Nanobody edits against a DUF4440 domain-containing protein

The binder covers a surface of the target, a DUF4440 domain-containing protein, made up of one face of a helix, a short piece of strand and the loops around them. The patch mixes hydrophobic side chains with histidines, threonines and lysines. The structures and effects on binding described here are a model's predictions, plausible but never measured.

Target sequence, possibly one domain of the full protein: MRLLLLVTASLLASRALSQTPTAPPPPPAPVDIVKLEQNLWTTMAEGDFAAVHALFTPDFIQVDKHIQALDTLLITLKHCKLESYELRDLQVRILTPDSALTAYHVVNTFNCGTSDKPSLMNNDNNSVTVWVRQPKSGSWLAQAHTETPAKP

Starting nanobody (VHH): QVQLQESGGGSVQPGGSLTLSCAASGYTNSIFVMGWFRQAPGKENEGVAAIVIGDGSTTYADSVKGRFTISRDNAKDTVYLRMNSLKPEDTAIYYCASGNPFVLEPEYFDYWGQGTQVTVSS

The two are predicted to dock like this:
Amino acid sequence: MRLLLLVTASLLASRALSQTPTAPPPPPAPVDIVKLEQNLWTTMAEGDFAAVHALFTPDFIQVDKHIQALDTLLITLKHCKLESYELRDLQVRILTPDSALTAYHVVNTFNCGTSDKPSLMNNDNNSVTVWVRQPKSGSWLAQAHTETPAKP
Amino acid sequence: QVQLQESGGGSVQPGGSLTLSCAASGYTNSIFVMGWFRQAPGKENEGVAAIVIGDGSTTYADSVKGRFTISRDNAKDTVYLRMNSLKPEDTAIYYCASGNPFVLEPEYFDYWGQGTQVTVSS
Repeated sequence: MRLLLLVTASLLASRALSQTPTAPPPPPAPVDIVKLEQNLWTTMAEGDFAAVHALFTPDFIQVDKHIQALDTLLITLKHCKLESYELRDLQVRILTPDSALTAYHVVNTFNCGTSDKPSLMNNDNNSVTVWVRQPKSGSWLAQAHTETPAKP
Repeated sequence: QVQLQESGGGSVQPGGSLTLSCAASGYTNSIFVMGWFRQAPGKENEGVAAIVIGDGSTTYADSVKGRFTISRDNAKDTVYLRMNSLKPEDTAIYYCASGNPFVLEPEYFDYWGQGTQVTVSS
């Protein structure tokens, strides 16, 4: 009687732990696409070039007057300081579980000079950023960004 | 507005040297990159050299590396192109330009000078 009770308890424990199919893991917590966009601009304003680089996919493009690869964009960021920015009317569109876009109006100033010899780039643009979730890491990175002058 | 004025063009023999100057005036606080471009007869406009005014970083076309040097004098709002070991292939109209971003692509340059002729006699 005591040995049979021990064997049945082990089988029940084994069945409960290993053999019951589980539901798929719960979806990850919702990503806050607004915070992704805000963090991109905050990180640029902090001037940490390595941190900025890490926010983009390797195949990132920017579309403005030209189609720019990531390396071309980073050349500008490397030589410039984002001194001010304001995001207005930020909208989000969830495209798939793994992709979203933002659309917004941005007013900003970059200084691509020094304090003694400033070189001010004042921008007033309508912009889209395409955010994609990376299959391996689950991190959301910017894959595309547009800049269109808000007024001619 | 930014205005750009080139000077220093002329004729030299192969192996000679010239220095071009480009003086900027107007709203020079808006200048990020200044560069030199050139156009030979029957050829497209090509980038020669560019400099970031703020930190002095430079880039060169492969065809001029080791022979040409771009430099700046921010007190005078002027950039220079020192051209050494000149070849007949360097014969062109040379243009000063100002733009953004830091690349040798003429489509990124908004302000242009009138050009200065450089002739390397064969």

Residues are numbered sequentially along each chain, not by an antibody scheme. In the starting model, the binder's CDR1 lies along target S119 to M121, with F32 reaching H79, C80 and C112. CDR2 meets target H79, and CDR3 runs across the helix to the loop carrying K65 and H66. Each step makes one edit to the working design, the best binder so far.

Step 1. N29→V changes a CDR1 residue whose backbone hydrogen-bonds to that of target L120. The mutant is predicted to bind less avidly than the working design, and the edit is dropped. The model cannot place this variant with confidence, so there are no new contacts to interpret. Valine could in principle make the same backbone bond, but a hydrophobic side chain here may unsettle the loop.

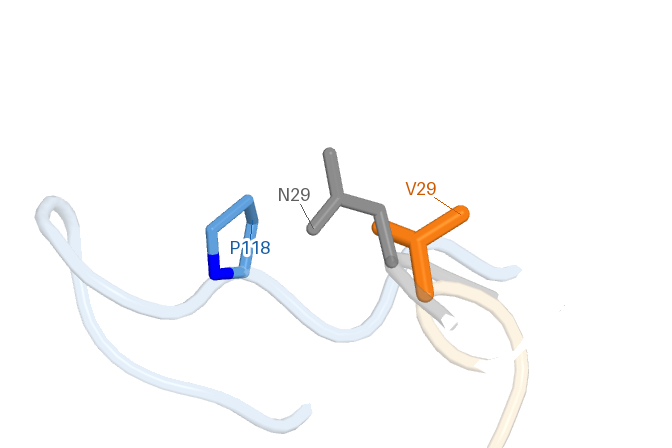
N29→V near target P118, with the old side chain in gray, the new one in orange and the target in blue. Throughout, dashed lines are the polar contacts of just the one model drawn; the text follows the consensus of the predictions, so the two can differ.

Step 2. E107→G removes a CDR3 side chain that only grazes target H66. Predicted binding stays level, and the working design keeps E107. The glycine's backbone hydrogen-bonds to H66. Either the glutamate contributes little or the new bond offsets its loss.

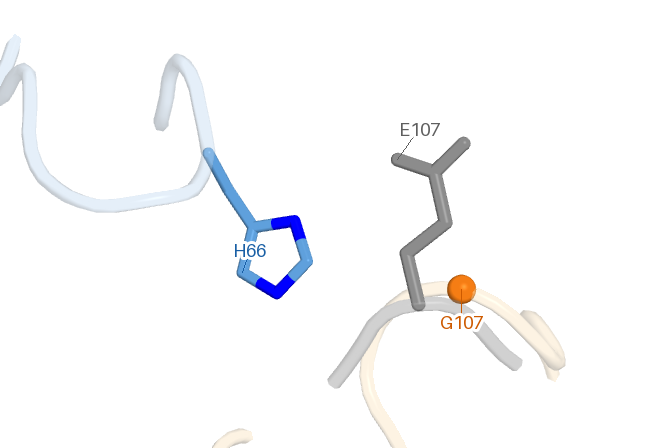
E107→G beside target H66.

Step 3. T28→K replaces a CDR1 threonine in slight contact with target K117. Swapping in lysine is expected to make a stronger binder, and the edit joins the working design. K28 only brushes P152, at the end of the target chain, which hardly explains the gain. The neighbouring residues change more: binder N29 now rests against M121 and hydrogen-bonds to the backbone of N122, while S30 meets S119 and I31 gives up its backbone bond to that residue. The benefit may come from this reseating of CDR1.

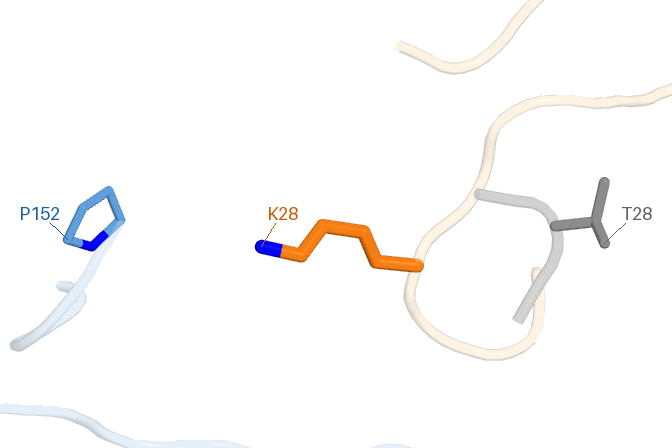
T28→K with target P152, the old binder laid onto the new pose.

Step 4. P101→V edits a CDR3 proline lying loosely against target Q68, T72 and T76. The predicted verdict is a gain, so V101 is carried forward. Valine touches the same residues lightly, along with H66, and binder S57 gains a hydrogen bond to target H79. Binder S30 loses its bond to the L120 backbone, and Y108 loses its backbone bond to H66 and its packing with T72. The contacts give no clear reason, though removing proline's ring may let CDR3 settle more comfortably.

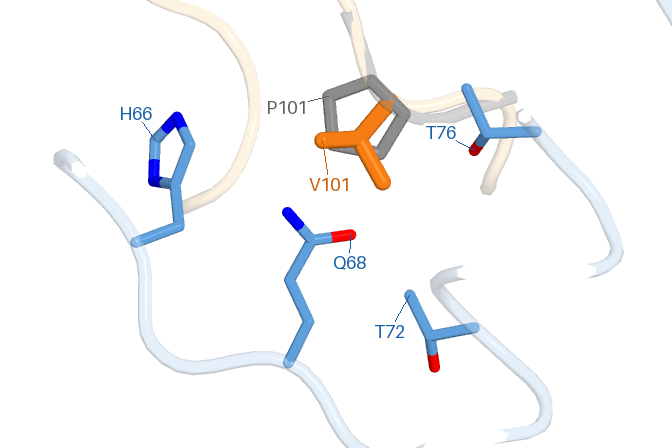
P101→V among target H66, Q68, T72 and T76.

Step 5. G54→F adds an aromatic ring to CDR2, where glycine skims target C112, G113, T114 and S119. With this edit, modelled binding weakens sharply, and G54 stays. The ring does lie against G113 and S119, but binder S57 loses its bond to H79. A large side chain probably crowds the target loop, or the binder's turn may need the backbone angles that glycine allows.

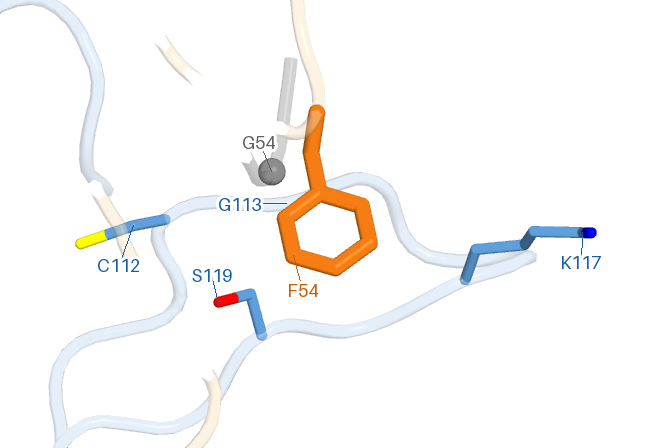
G54→F with target C112, G113, K117 and S119.

Step 6. N29→K alters the CDR1 asparagine, which at this point makes only light contact with target L120, M121 and N122. The mutant should, by prediction, bind about as well as the working design, which remains unchanged. Lysine finds no lasting partner on the target. Those light contacts therefore seem dispensable, at least when the replacement is polar and can face the solvent.

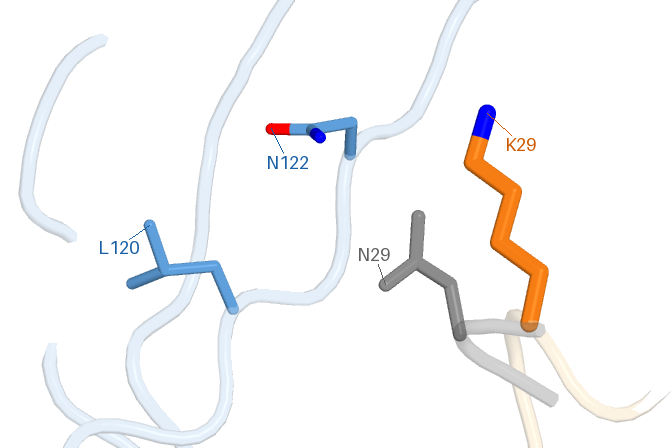
N29→K near target L120 and N122.

Step 7. D55→G removes the CDR2 carboxylate that hydrogen-bonds to target H79. Computed binding drops, and D55 is retained. Glycine makes a backbone-to-backbone bond with C112, and binder S30 and Y108 regain their bonds to L120 and H66. However, binder F32 no longer sits against H79, and D110 loses its packing with K65. The aspartate likely both binds the histidine and helps hold it next to F32, a role the new bonds do not replace.

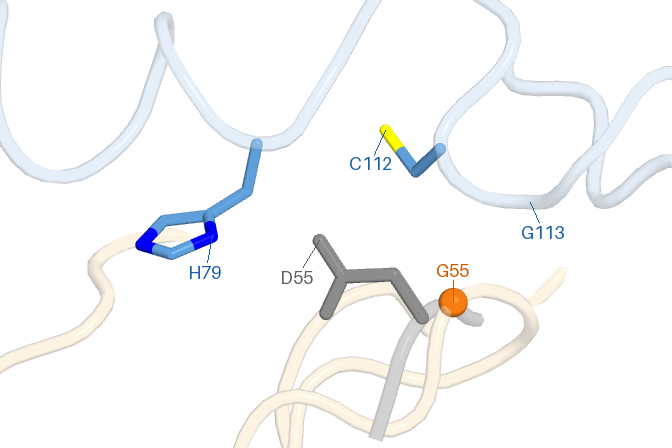
D55→G with target H79, C112 and G113.

Step 8. N29→F puts a ring in place of the CDR1 asparagine that brushes target L120, M121 and N122. The swap is predicted to leave a weaker binder and is discarded. Phenylalanine makes only a glancing contact with L120. Since lysine is tolerated with no steady contact, the likely cost is a hydrophobic group with nowhere to bury itself, which would also fit the valine result.

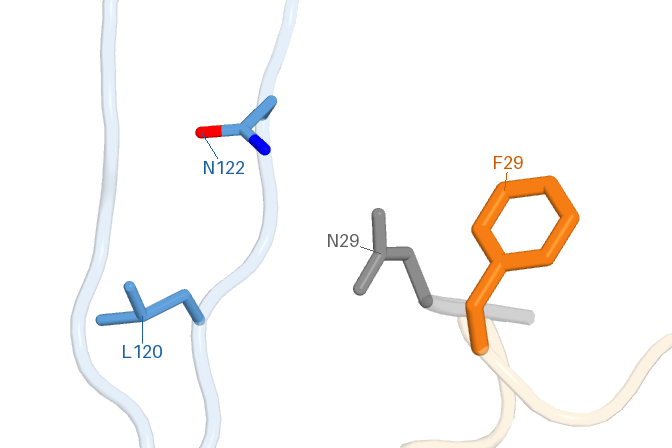
N29→F near target L120 and N122.

Step 9. F32→V shrinks the CDR1 side chain nestled among target T76, H79, C80, C112 and M121. The computed verdict is a loss, so F32 stays. Valine keeps C112 and M121 but no longer reaches the helix residues. Binder N29, I31 and N100 pick up contacts along target S119 to M121, while S57 loses its bond to H79 and D110 loses its packing with K65 and its bond to H66. The ring appears to bridge the helix and the neighbouring loop and strand in a way that valine cannot.

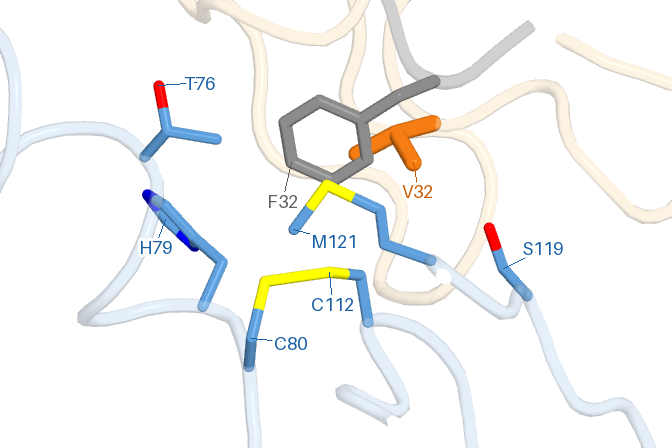
F32→V among target T76, H79, C80, C112, S119 and M121.

Step 10. Y108→F removes the hydroxyl from a CDR3 tyrosine that lies against target H66 and hydrogen-bonds to the backbone of I67. With this edit, predicted binding holds steady, and the working design keeps tyrosine. Phenylalanine loses the I67 bond but rests on both H66 and Q68, suggesting that the hydroxyl is expendable.

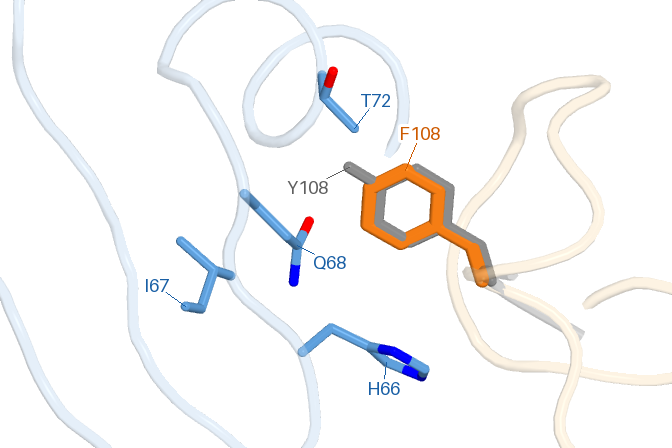
Y108→F with target H66, I67, Q68 and T72.

Step 11. Y108→S trades the same tyrosine, with its H66 packing and I67 bond, for a small polar residue. The mutant is expected to bind far less avidly than the working design and is set aside. Serine is left with just a backbone hydrogen bond to H66. Set beside the phenylalanine result, this points to the aromatic ring as the useful part, probably because it offers the histidine a broad, flat surface.

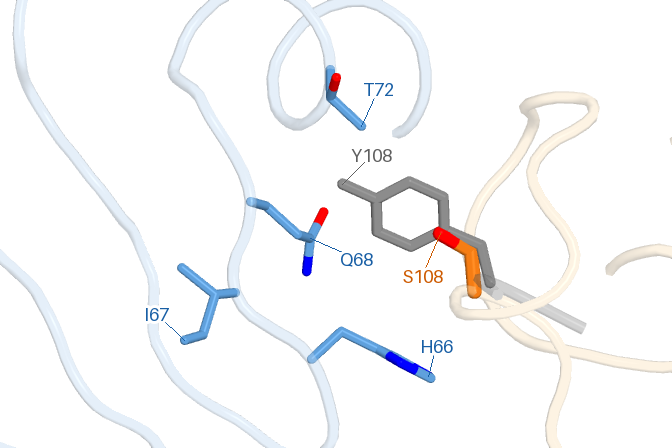
Y108→S with target H66, I67, Q68 and T72.

Step 12. V101→S replaces the CDR3 valine in loose contact with target H66, Q68, T72 and T76. Predicted binding rises, and S101 enters the working design. Serine hydrogen-bonds to T76, so a small polar group seems to suit this polar spot better than valine or proline. CDR1 also shifts, with N29 lying against target S119 and bonding to the L120 backbone, and S30 pairing its backbone with that of P118. These gains apparently outweigh the loss of binder S57's bond to H79, and of D110's packing with K65 and bond to H66.

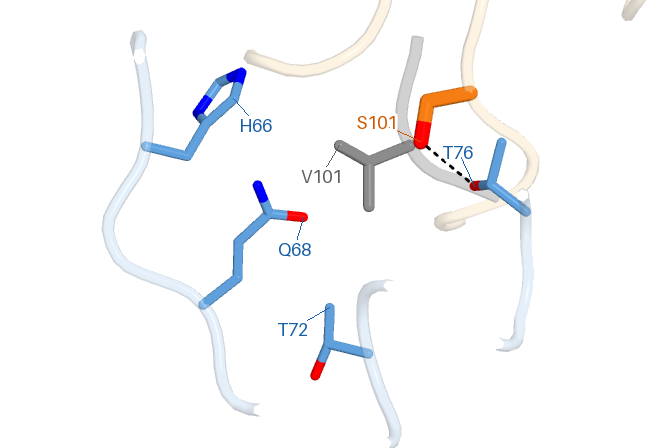
V101→S among target H66, Q68, T72 and T76.

Step 13. F32→M exchanges the CDR1 ring that contacts target T76, H79, C80, C112 and M121 for a flexible hydrophobic chain. The swap is predicted to give a much weaker binder and is not kept. Methionine reaches all of these except H79. Binder E107 gains a backbone bond to H66, but the contacts that N29 and S30 gained in step 12 disappear. Both valine and methionine miss H79, so hydrophobicity alone seems insufficient, and the rigid ring may also steady CDR1.

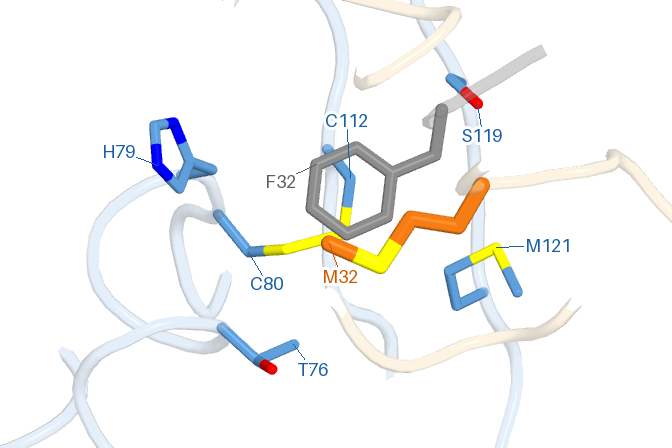
F32→M among target T76, H79, C80, C112, S119 and M121.

Step 14. Y108→F is tried with S101 in place, where the tyrosine now rests on target H66 and Q68. The predicted verdict is neutral, and Y108 remains. Phenylalanine keeps both contacts, and binder E107 adds a backbone bond to H66. Again the ring seems to do the work.

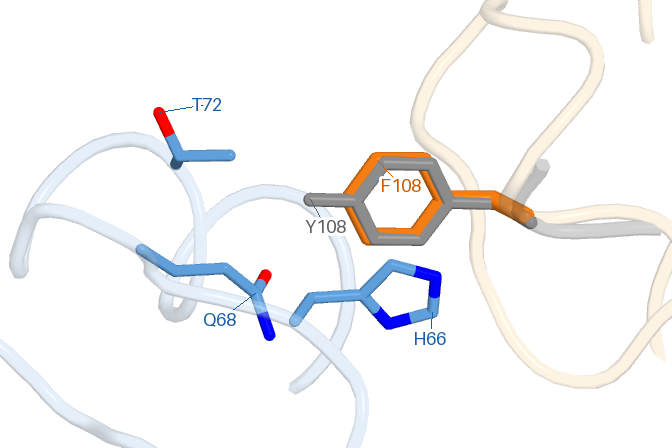
Y108→F with target H66, Q68 and T72.

Step 15. N29→V is tried where the asparagine now lies against target S119 and L120 and hydrogen-bonds to the L120 backbone. With this edit, computed binding weakens greatly, and N29 stays. Valine has no persistent contact with the target. Binder S30 loses its backbone bonds to P118 and S119 and bonds to L120 instead, while E107 gains a backbone bond to H66. The penalty may exceed that of step 1 because a hydrophobic residue now disrupts a better-connected CDR1.

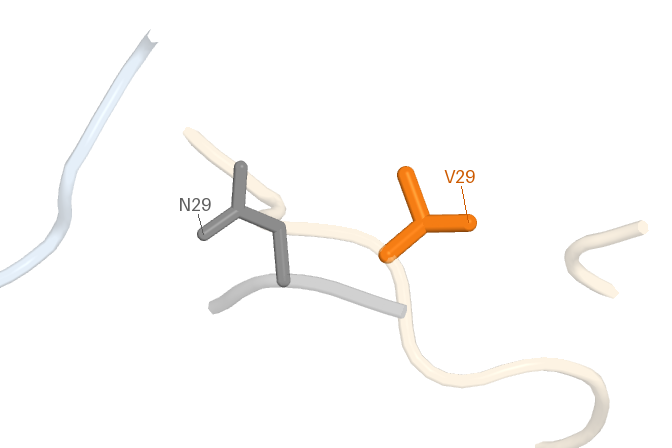
N29→V, with the old binder laid onto the new pose and no target residue near enough to draw.

The best design overall comes from step 12. It carries T28→K and P101→S, the latter reached by way of valine, and is predicted to bind far better than the start, with a confidently modelled interface.

Final nanobody: QVQLQESGGGSVQPGGSLTLSCAASGYKNSIFVMGWFRQAPGKENEGVAAIVIGDGSTTYADSVKGRFTISRDNAKDTVYLRMNSLKPEDTAIYYCASGNSFVLEPEYFDYWGQGTQVTVSS

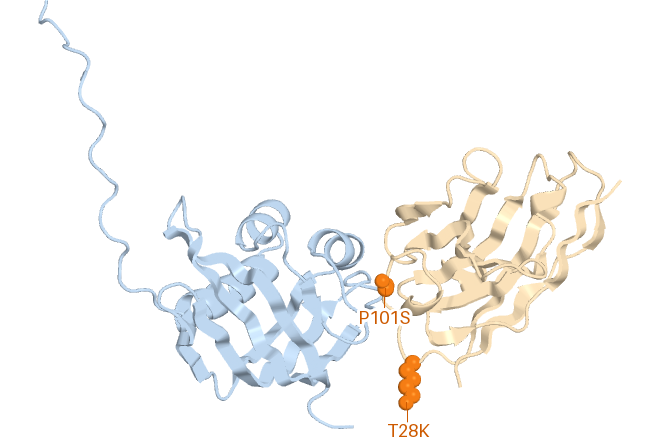
The whole final complex, with the target in pale blue, the binder in pale orange and the side chains that differ from the start as orange spheres.

The predictions favor a binder built around target H79, with an aromatic ring at position 32 filling the space between H79, T76, C80, C112 and M121, and an aspartate at 55 bonding to the histidine. In CDR3 they favor a small hydrogen-bonding residue at 101 for target T76, and tyrosine or phenylalanine at 108 against H66 and Q68. In CDR1 they favor lysine over threonine at 28 and a polar residue at 29, where asparagine works with S30 to hold target P118 to L120. Binder V52 and F102 against H79, V103 against T72, N100 against M121 and the D110 salt bridge to K65 round out the modelled interface, but are untested by edits. Position 107 tolerates the loss of its side chain. The changes predicted to hurt are hydrophobic residues at 29, a bulky ring at 54, removal of the carboxylate at 55, and loss of the ring at 32 or 108.